Target, a TrmB N-terminal domain-containing transcription regulator from Pyrodictium sp.: MSAILQDLIPSSDTGNSEQVRVDRLKCMLKCIFGLSEEEAFVLAYFVLNSEKATVKEISTKIGRNPEVVRRALRKLYAKGLVDRQSYPLRRGGRAYIYSPKPGLVEALTRMCKEINRTLSSVWKVKVC

Starting binder, a nanobody: QVQLVESGGGSVQAGGSLRLSCAASGSISSILFVGWYRQAPGKQRELVAAIFISGITVYADFVKGRFTISRDNAKNTVYLQMNSLKPEDTAVYYCKAFTFNGENLAESENYWGQGTQVTVSS

Co-folded model of the target and the binder:
Amino acid sequence: MSAILQDLIPSSDTGNSEQVRVDRLKCMLKCIFGLSEEEAFVLAYFVLNSEKATVKEISTKIGRNPEVVRRALRKLYAKGLVDRQSYPLRRGGRAYIYSPKPGLVEALTRMCKEINRTLSSVWKVKVC
Amino acid sequence: QVQLVESGGGSVQAGGSLRLSCAASGSISSILFVGWYRQAPGKQRELVAAIFISGITVYADFVKGRFTISRDNAKNTVYLQMNSLKPEDTAVYYCKAFTFNGENLAESENYWGQGTQVTVSS
Repeated sequence: MSAILQDLIPSSDTGNSEQVRVDRLKCMLKCIFGLSEEEAFVLAYFVLNSEKATVKEISTKIGRNPEVVRRALRKLYAKGLVDRQSYPLRRGGRAYIYSPKPGLVEALTRMCKEINRTLSSVWKVKVC
Repeated sequence: QVQLVESGGGSVQAGGSLRLSCAASGSISSILFVGWYRQAPGKQRELVAAIFISGITVYADFVKGRFTISRDNAKNTVYLQMNSLKPEDTAVYYCKAFTFNGENLAESENYWGQGTQVTVSS
């Protein structure tokens, strides 16, 4: 995880710091980008992991129904936030493997910096 | 390449109204947030209002309900309706937008408009 993304996640010694980081990132994606809960959850997975994944792998990791994850991934793909590649299934047919779009973390980091800069003139509280 | 074009400035009497527009064009998937800023002679540029793609709005304290920021996502355009204008509102008004380019995330950046003059006579 880049040092810039670590600034978005508060330091905590509660023993559940990864879940806090996921929740904070998810909230940022929902509140600022206007993503749905499920779109934000799936995208947060990629920001934190940066690896290719199938619908099943993401569904298992984040604890969401595969059909919900598939729909979120289609929307994220349409928005240019993830890439996908088709591959043949062992027993026929094709499926997609998804990956974060190159430069995603850097773009989110720039956005977060600008939001904080914009809001600091009217609020004393960091938002991202 | 992204361009922001401001319009709607001009001269009005105190108590009057103006509507500023900021239209974005170029390689843009969406406008994530827009801020209107102003700069009077000899002063620092200051935030007037901002609107996010989520619909959240923020206003500087001096606005006090006189201005309304809104957006039309289909036209990639953001508006600032300015009512009850005061001579103190005289300034060059700039829009600043953070745009998202889903085809090239490196071009997801801040852009500034050229500015539009607002002059309010007493």

The site is mostly helical. One stretch of the target presents R110, M111, E114, I115, T118, L119, V122 and W123, a mixture of charged, polar and oily side chains. Nearby lie the target's I32 and F33, its K79 to L81 segment, and a loop running from K101 to G103. Numbering is sequential along each chain, with no antibody scheme. Every structure and binding outcome here is computed, and none is measured. Each mutant is compared with the template, the best design up to that point, and all changes are in the binder.

The first mutant changes F to L at position 33, in CDR1, and is predicted to be tolerated. Leucine rests against the target's E114 and I115 just as phenylalanine does, which suggests that these contacts need no aromatic ring. The template stays as it is.

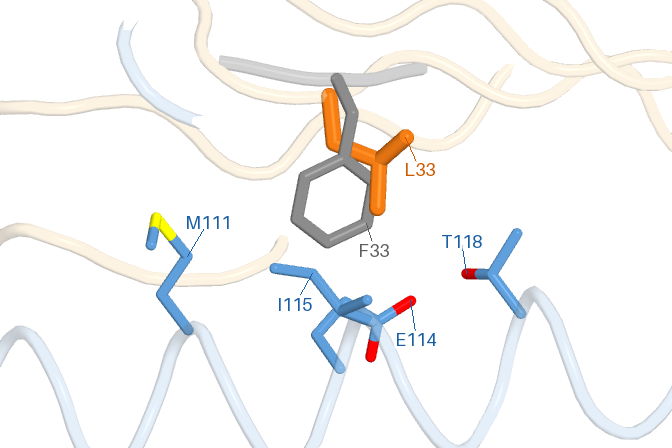
F to L at position 33 beside target M111, E114, I115 and T118, with the old side chain gray, the new one orange and target residues blue. In every panel, a dashed line is a polar contact in that particular model; the text follows the consensus of the predictions, so the two can differ.

Changing S to Y at position 54, L to W at 105 and E to W at 109 is predicted to weaken binding. In the template, the CDR2 serine hydrogen-bonds to the backbone of target C31. In CDR3, the leucine lies against target K101, G103 and L104, and the glutamate forms a salt bridge with target R110. The mutant cannot be placed reliably. Added bulk and the lost charge pair are plausible causes, but no single change can be blamed.

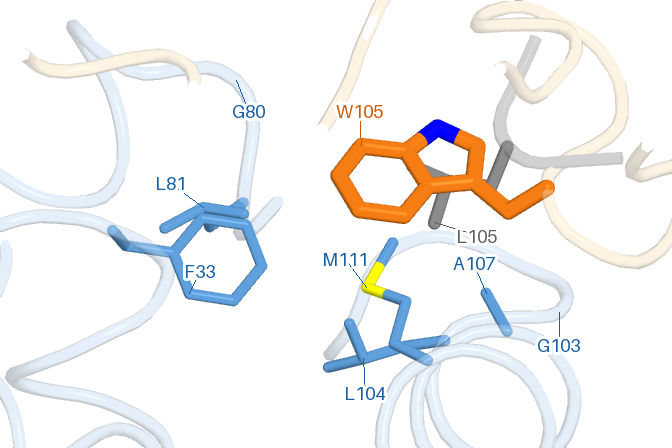
L to W at position 105, among target F33, L81, G103, L104 and M111.

With G to K at position 102 and A to S at 106, both in CDR3, computed binding goes up. The glycine only grazes the target, whereas lysine reaches along target K79 and hydrogen-bonds to the backbone of target A78, while its own backbone bonds to target K101. Position 106 merely brushes target R110, before and after. The new contacts point to the lysine, though it is not tested alone. Both changes enter the template.

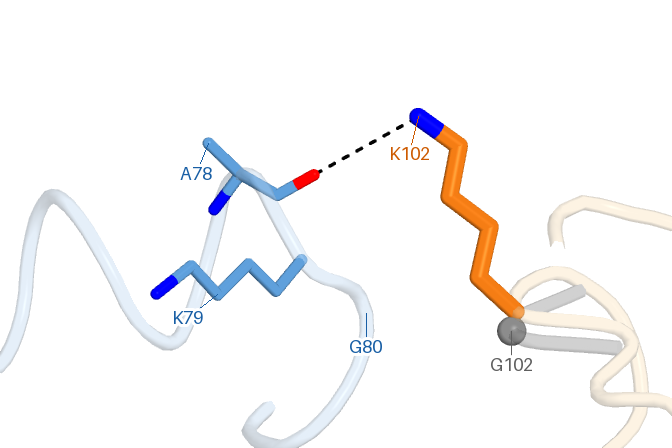
G to K at position 102, with target A78, K79 and G80.

The pairing of F to L at position 52 with F to L at 100 is predicted to be harmless. In CDR2, residue 52 trades contact with target I115 for contact with target C31. In CDR3, residue 100 gives up its packing against target F33 and L81 and only skims them. The two rings seem dispensable here, but the template is kept.

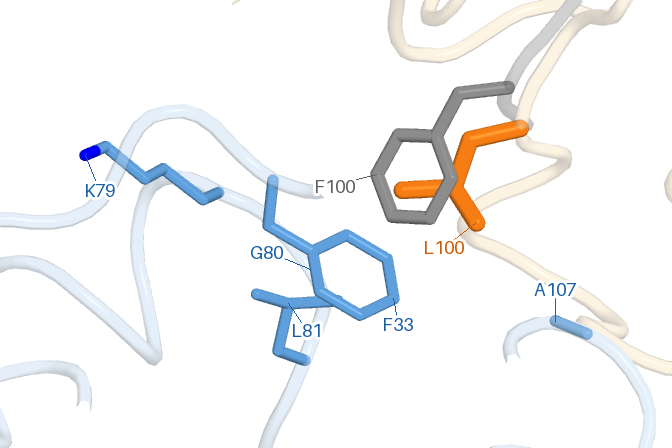
F to L at position 100, near target F33, K79 and L81.

A change of F to Y at position 33 leaves computed binding about level. In the current template the ring lies against target E114 and T118, and tyrosine keeps that arrangement while adding a hydrogen bond to T118. A new bond need not bring a net gain, perhaps because the polar groups must give up water to form it. The change is not adopted.

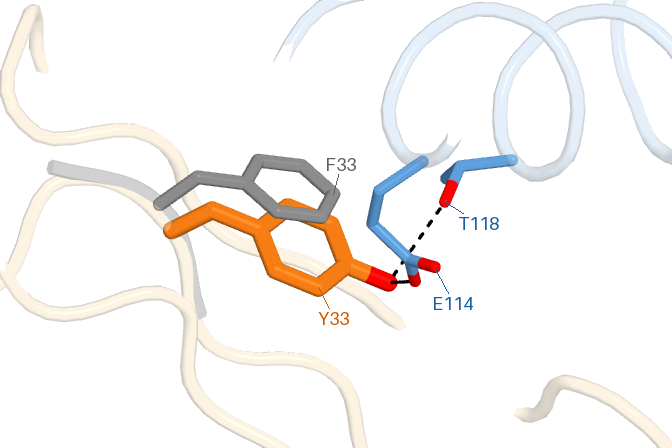
F to Y at position 33, with target E114 and T118.

Together, F to D at position 100 and S to G at 108 are predicted to be severely damaging, and no dependable bound structure emerges. Aspartate puts a charge where phenylalanine meets the oily target residues F33 and L81. Glycine may loosen CDR3 where the serine's backbone bonds to target R110. Either could contribute, and both are discarded.

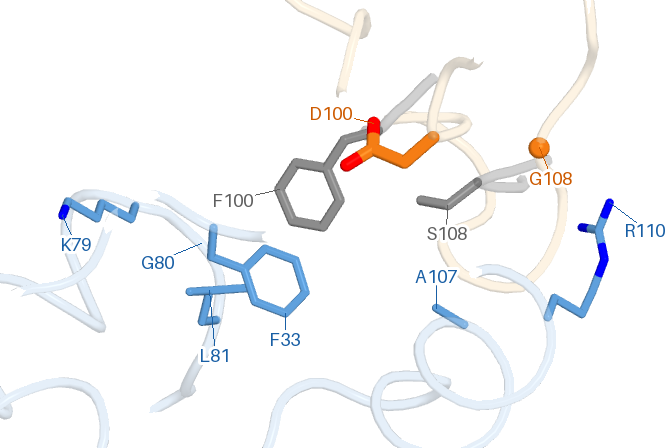
F to D at position 100 and S to G at 108, with target F33, L81 and R110.

The single change of F to L at position 98, in CDR3, makes the nanobody far less likely to bind, by the model. The template's ring lies against target R110 and M111, and with leucine the complex has no trustworthy arrangement. A broad, flat face suits the long side chains of arginine and methionine, and a smaller, branched group apparently cannot replace it. The phenylalanine stays.

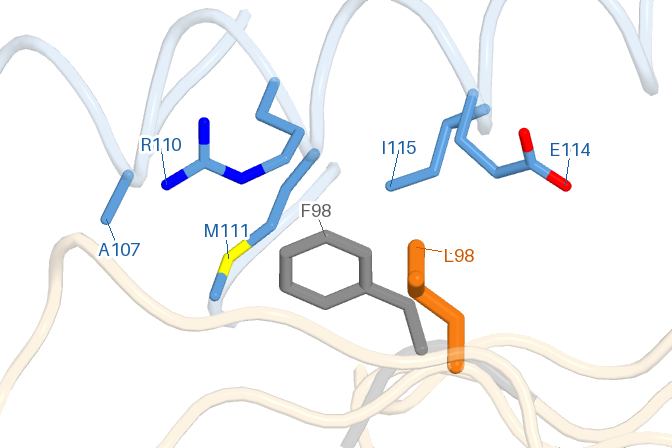
F to L at position 98, with target R110, M111, E114 and I115.

Combining L to F at position 32, V to A at 34 and F to L at 100 is predicted to be advantageous. In CDR1, leucine 32 touches target F33 and M111, and phenylalanine extends this to target I32 and I115, plausibly filling the hydrophobic patch better. Residue 34 has no lasting contact in either form, and residue 100 withdraws to a light touch. Elsewhere, binder S30 gains a hydrogen bond to the backbone of target K79, while binder Y37 and S54 lose theirs to the target. This mutant cannot apportion the credit, and all three changes pass into the template.

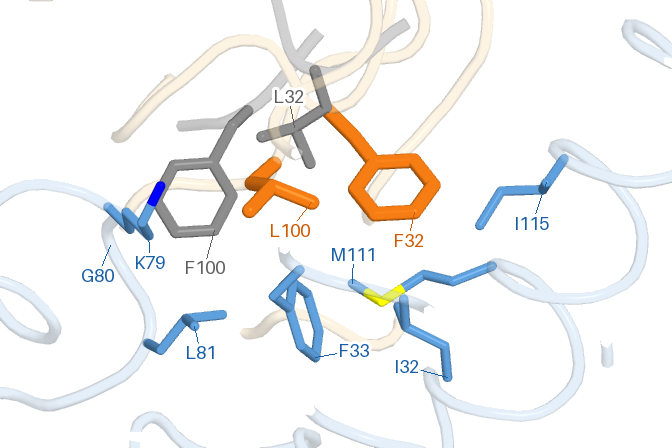
L to F at position 32 and F to L at 100, with target I32, F33, L81, M111 and I115.

Reversing a CDR3 charge, E to R at position 103, is predicted to be tolerated. Both side chains stay at the fringe of target K101 and P102, which probably explains why the sign of the charge matters so little. The template retains glutamate.

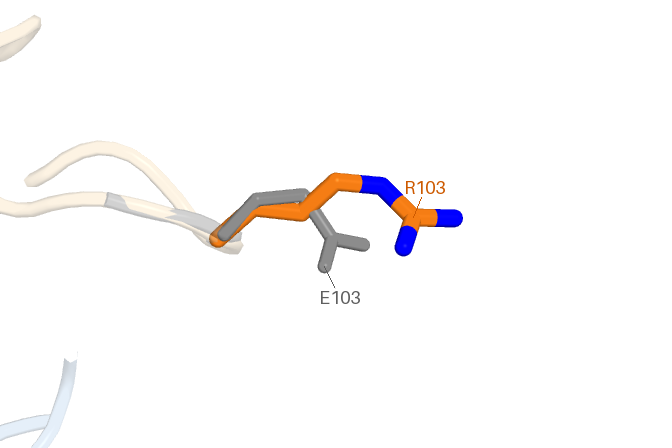
E to R at position 103, with no target residue close enough to be drawn.

For V to T at position 58, in CDR2, computed binding hardly moves. Valine touches target W123, and the similarly shaped threonine touches target L119 instead. One hydrophobic neighbor seems to stand in for the other, and the change is left behind.

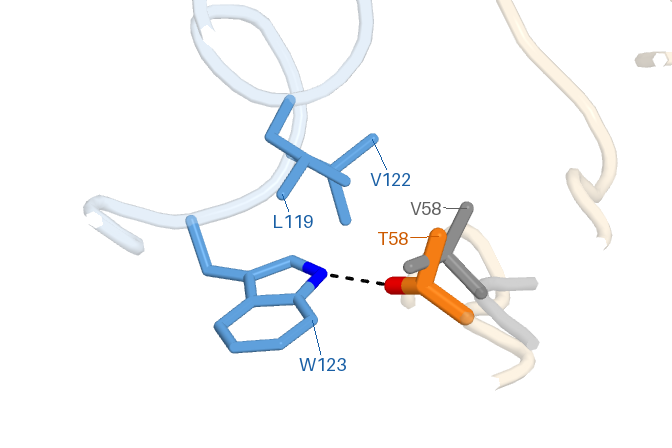
V to T at position 58, with target L119, V122 and W123.

F to L at position 33, now made in the current template, is predicted to be helpful. Phenylalanine here contacts only target E114, while leucine reaches both E114 and T118. The same change is neutral in the starting design, so its value evidently depends on its surroundings, perhaps including the altered neighbors at 32 and 34. Leucine is carried forward.

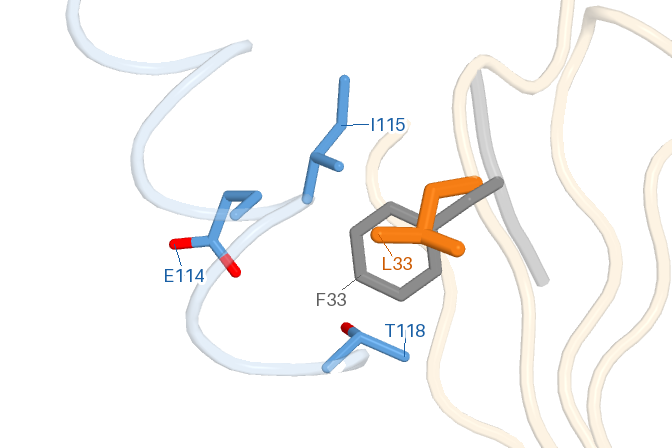
F to L at position 33, with target E114, I115 and T118.

Going on from L to Q at position 33 is predicted to strengthen binding. Glutamine still lies against target E114, but it also hydrogen-bonds to that residue's backbone and to target T118. Tyrosine bonds to T118 in an earlier template without benefit, so the advantage may lie in a slim, flexible side chain whose amide can satisfy both partners. This mutant becomes the template.

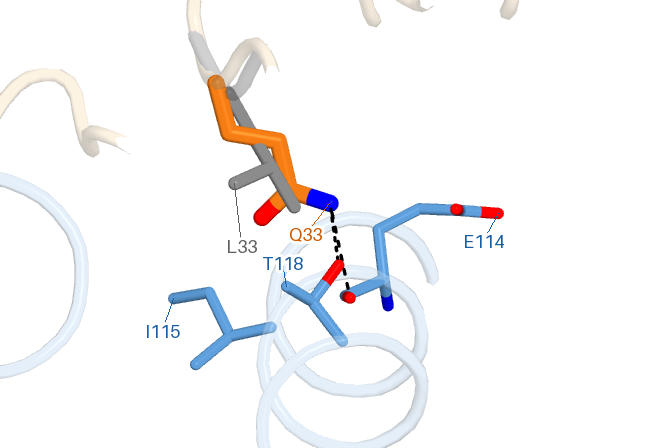
L to Q at position 33, with target E114, I115 and T118.

Changing F to N at position 32 along with Q to F at 33 is predicted to be harmless. Asparagine gives up much of the ring's hydrophobic contact, keeping target M111 and bonding to the backbone of target I32. Phenylalanine 33 replaces the glutamine's hydrogen bonds with packing along target E114, I115, T118 and L119. The nanobody shifts on the target, and binder Y37 regains its bond to target T118. The two positions appear to trade roles in an alternative fit, which does not displace the template.

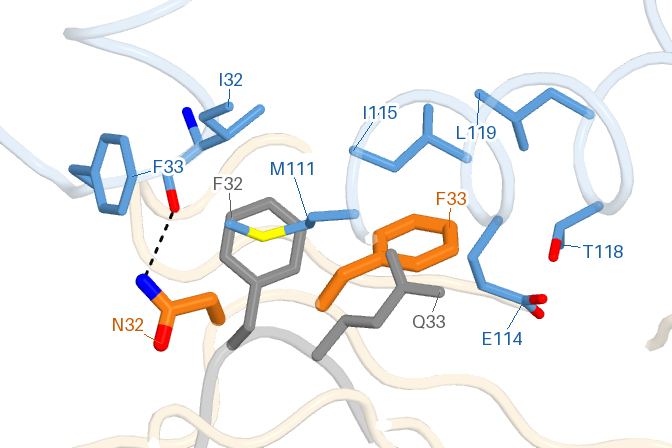
F to N at position 32 and Q to F at 33, with target I32, M111, E114, I115, T118 and L119.

With I to Y at position 53, in CDR2, computed binding goes down. Both residues lie against target F33 and K79, but the hydrogen bond from the binder's backbone to K79 gives way to one with that lysine's backbone. Binder Q33 also loses its packing against target E114. The larger ring may disturb the neighboring fit, and isoleucine is retained.

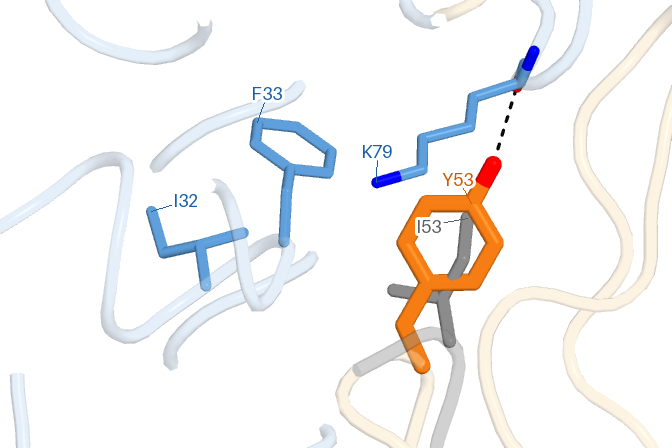
I to Y at position 53, with target I32, F33 and K79.

N to Y at position 110, in CDR3, is predicted to be harmful. Asparagine hydrogen-bonds to target E114, and tyrosine does the same while also packing against it. The contacts do not explain the decline. The template keeps asparagine.

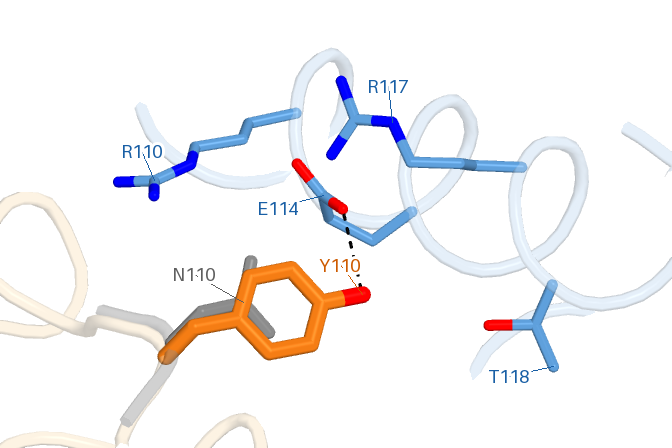
N to Y at position 110, with target R110, E114, R117 and T118.

A mutant with L to Y at position 105 is predicted to bind much more weakly. Tyrosine preserves the leucine's contacts with target K101 through L104, reaches target M111, and adds hydrogen bonds involving target G80 and R110. However, binder F32 and I53 both lose contact with target F33, and binder S30 loses its bond to target K79. The extra bulk may pry CDR1 and CDR2 from their places, at a cost beyond the local gains. Leucine remains.

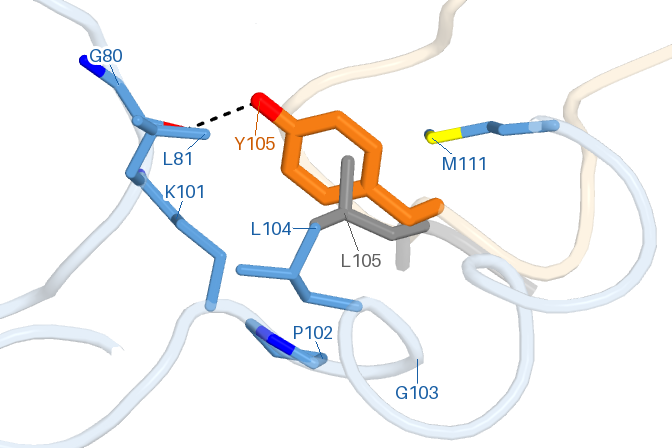
L to Y at position 105, with target G80, K101, P102, G103, L104 and M111.

Reverting F to L at position 32 is predicted to weaken binding. Leucine holds on to target F33 and M111 but no longer reaches I32 or I115, and the bonds from binder S30 and Q33 to the target backbone disappear. Made alone, this change supports a real contribution from the ring in this template, which keeps it.

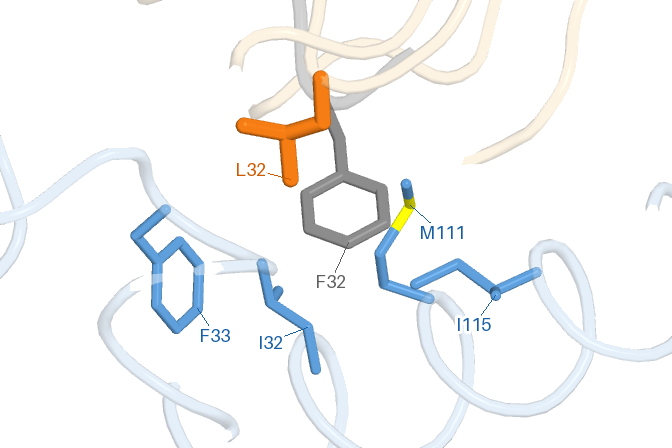
F to L at position 32, with target I32, F33, M111 and I115.

The best design overall is the mutant that introduces glutamine at 33. It carries F32, Q33, A34, L100, K102 and S106, has a confidently modelled interface, and is predicted to bind far better than the starting nanobody.

Final sequence: QVQLVESGGGSVQAGGSLRLSCAASGSISSIFQAGWYRQAPGKQRELVAAIFISGITVYADFVKGRFTISRDNAKNTVYLQMNSLKPEDTAVYYCKAFTLNKENLSESENYWGQGTQVTVSS

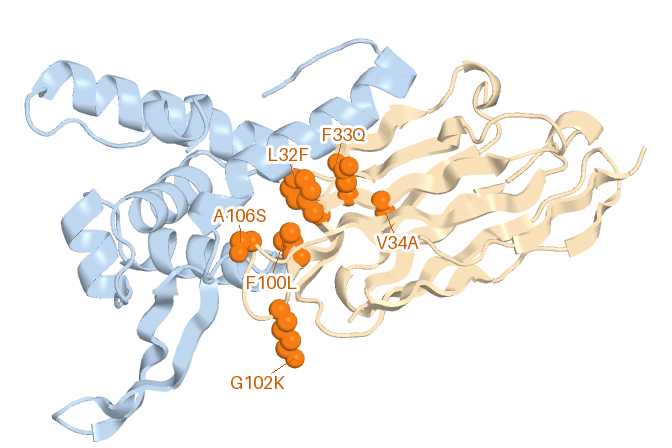
The whole final complex, with the target pale blue, the binder pale orange and side chains that differ from the start as orange spheres.

For this target, the predictions favor hydrophobic contact bordered by well-placed polar groups. Binder position 98 wants an aromatic ring against target R110. Position 32 does best with phenylalanine in the patch formed by target I32, F33, M111 and I115, paired with glutamine at 33 to bond with target E114 and T118, although asparagine at 32 with phenylalanine at 33 fares similarly. Aliphatic side chains suit binder positions 53 and 105, and asparagine suits 110. Lysine at 102, favored together with serine at 106, and the salt bridge from binder E109 to target R110 belong to the preferred arrangement, though neither is tested alone. Positions 58 and 103 allow some latitude. The predictions argue against shrinking the ring at 98, against tyrosine at 53, 105 or 110, and against combining aspartate at 100 with glycine at 108. Extra local contacts count for little when the rest of the interface loosens.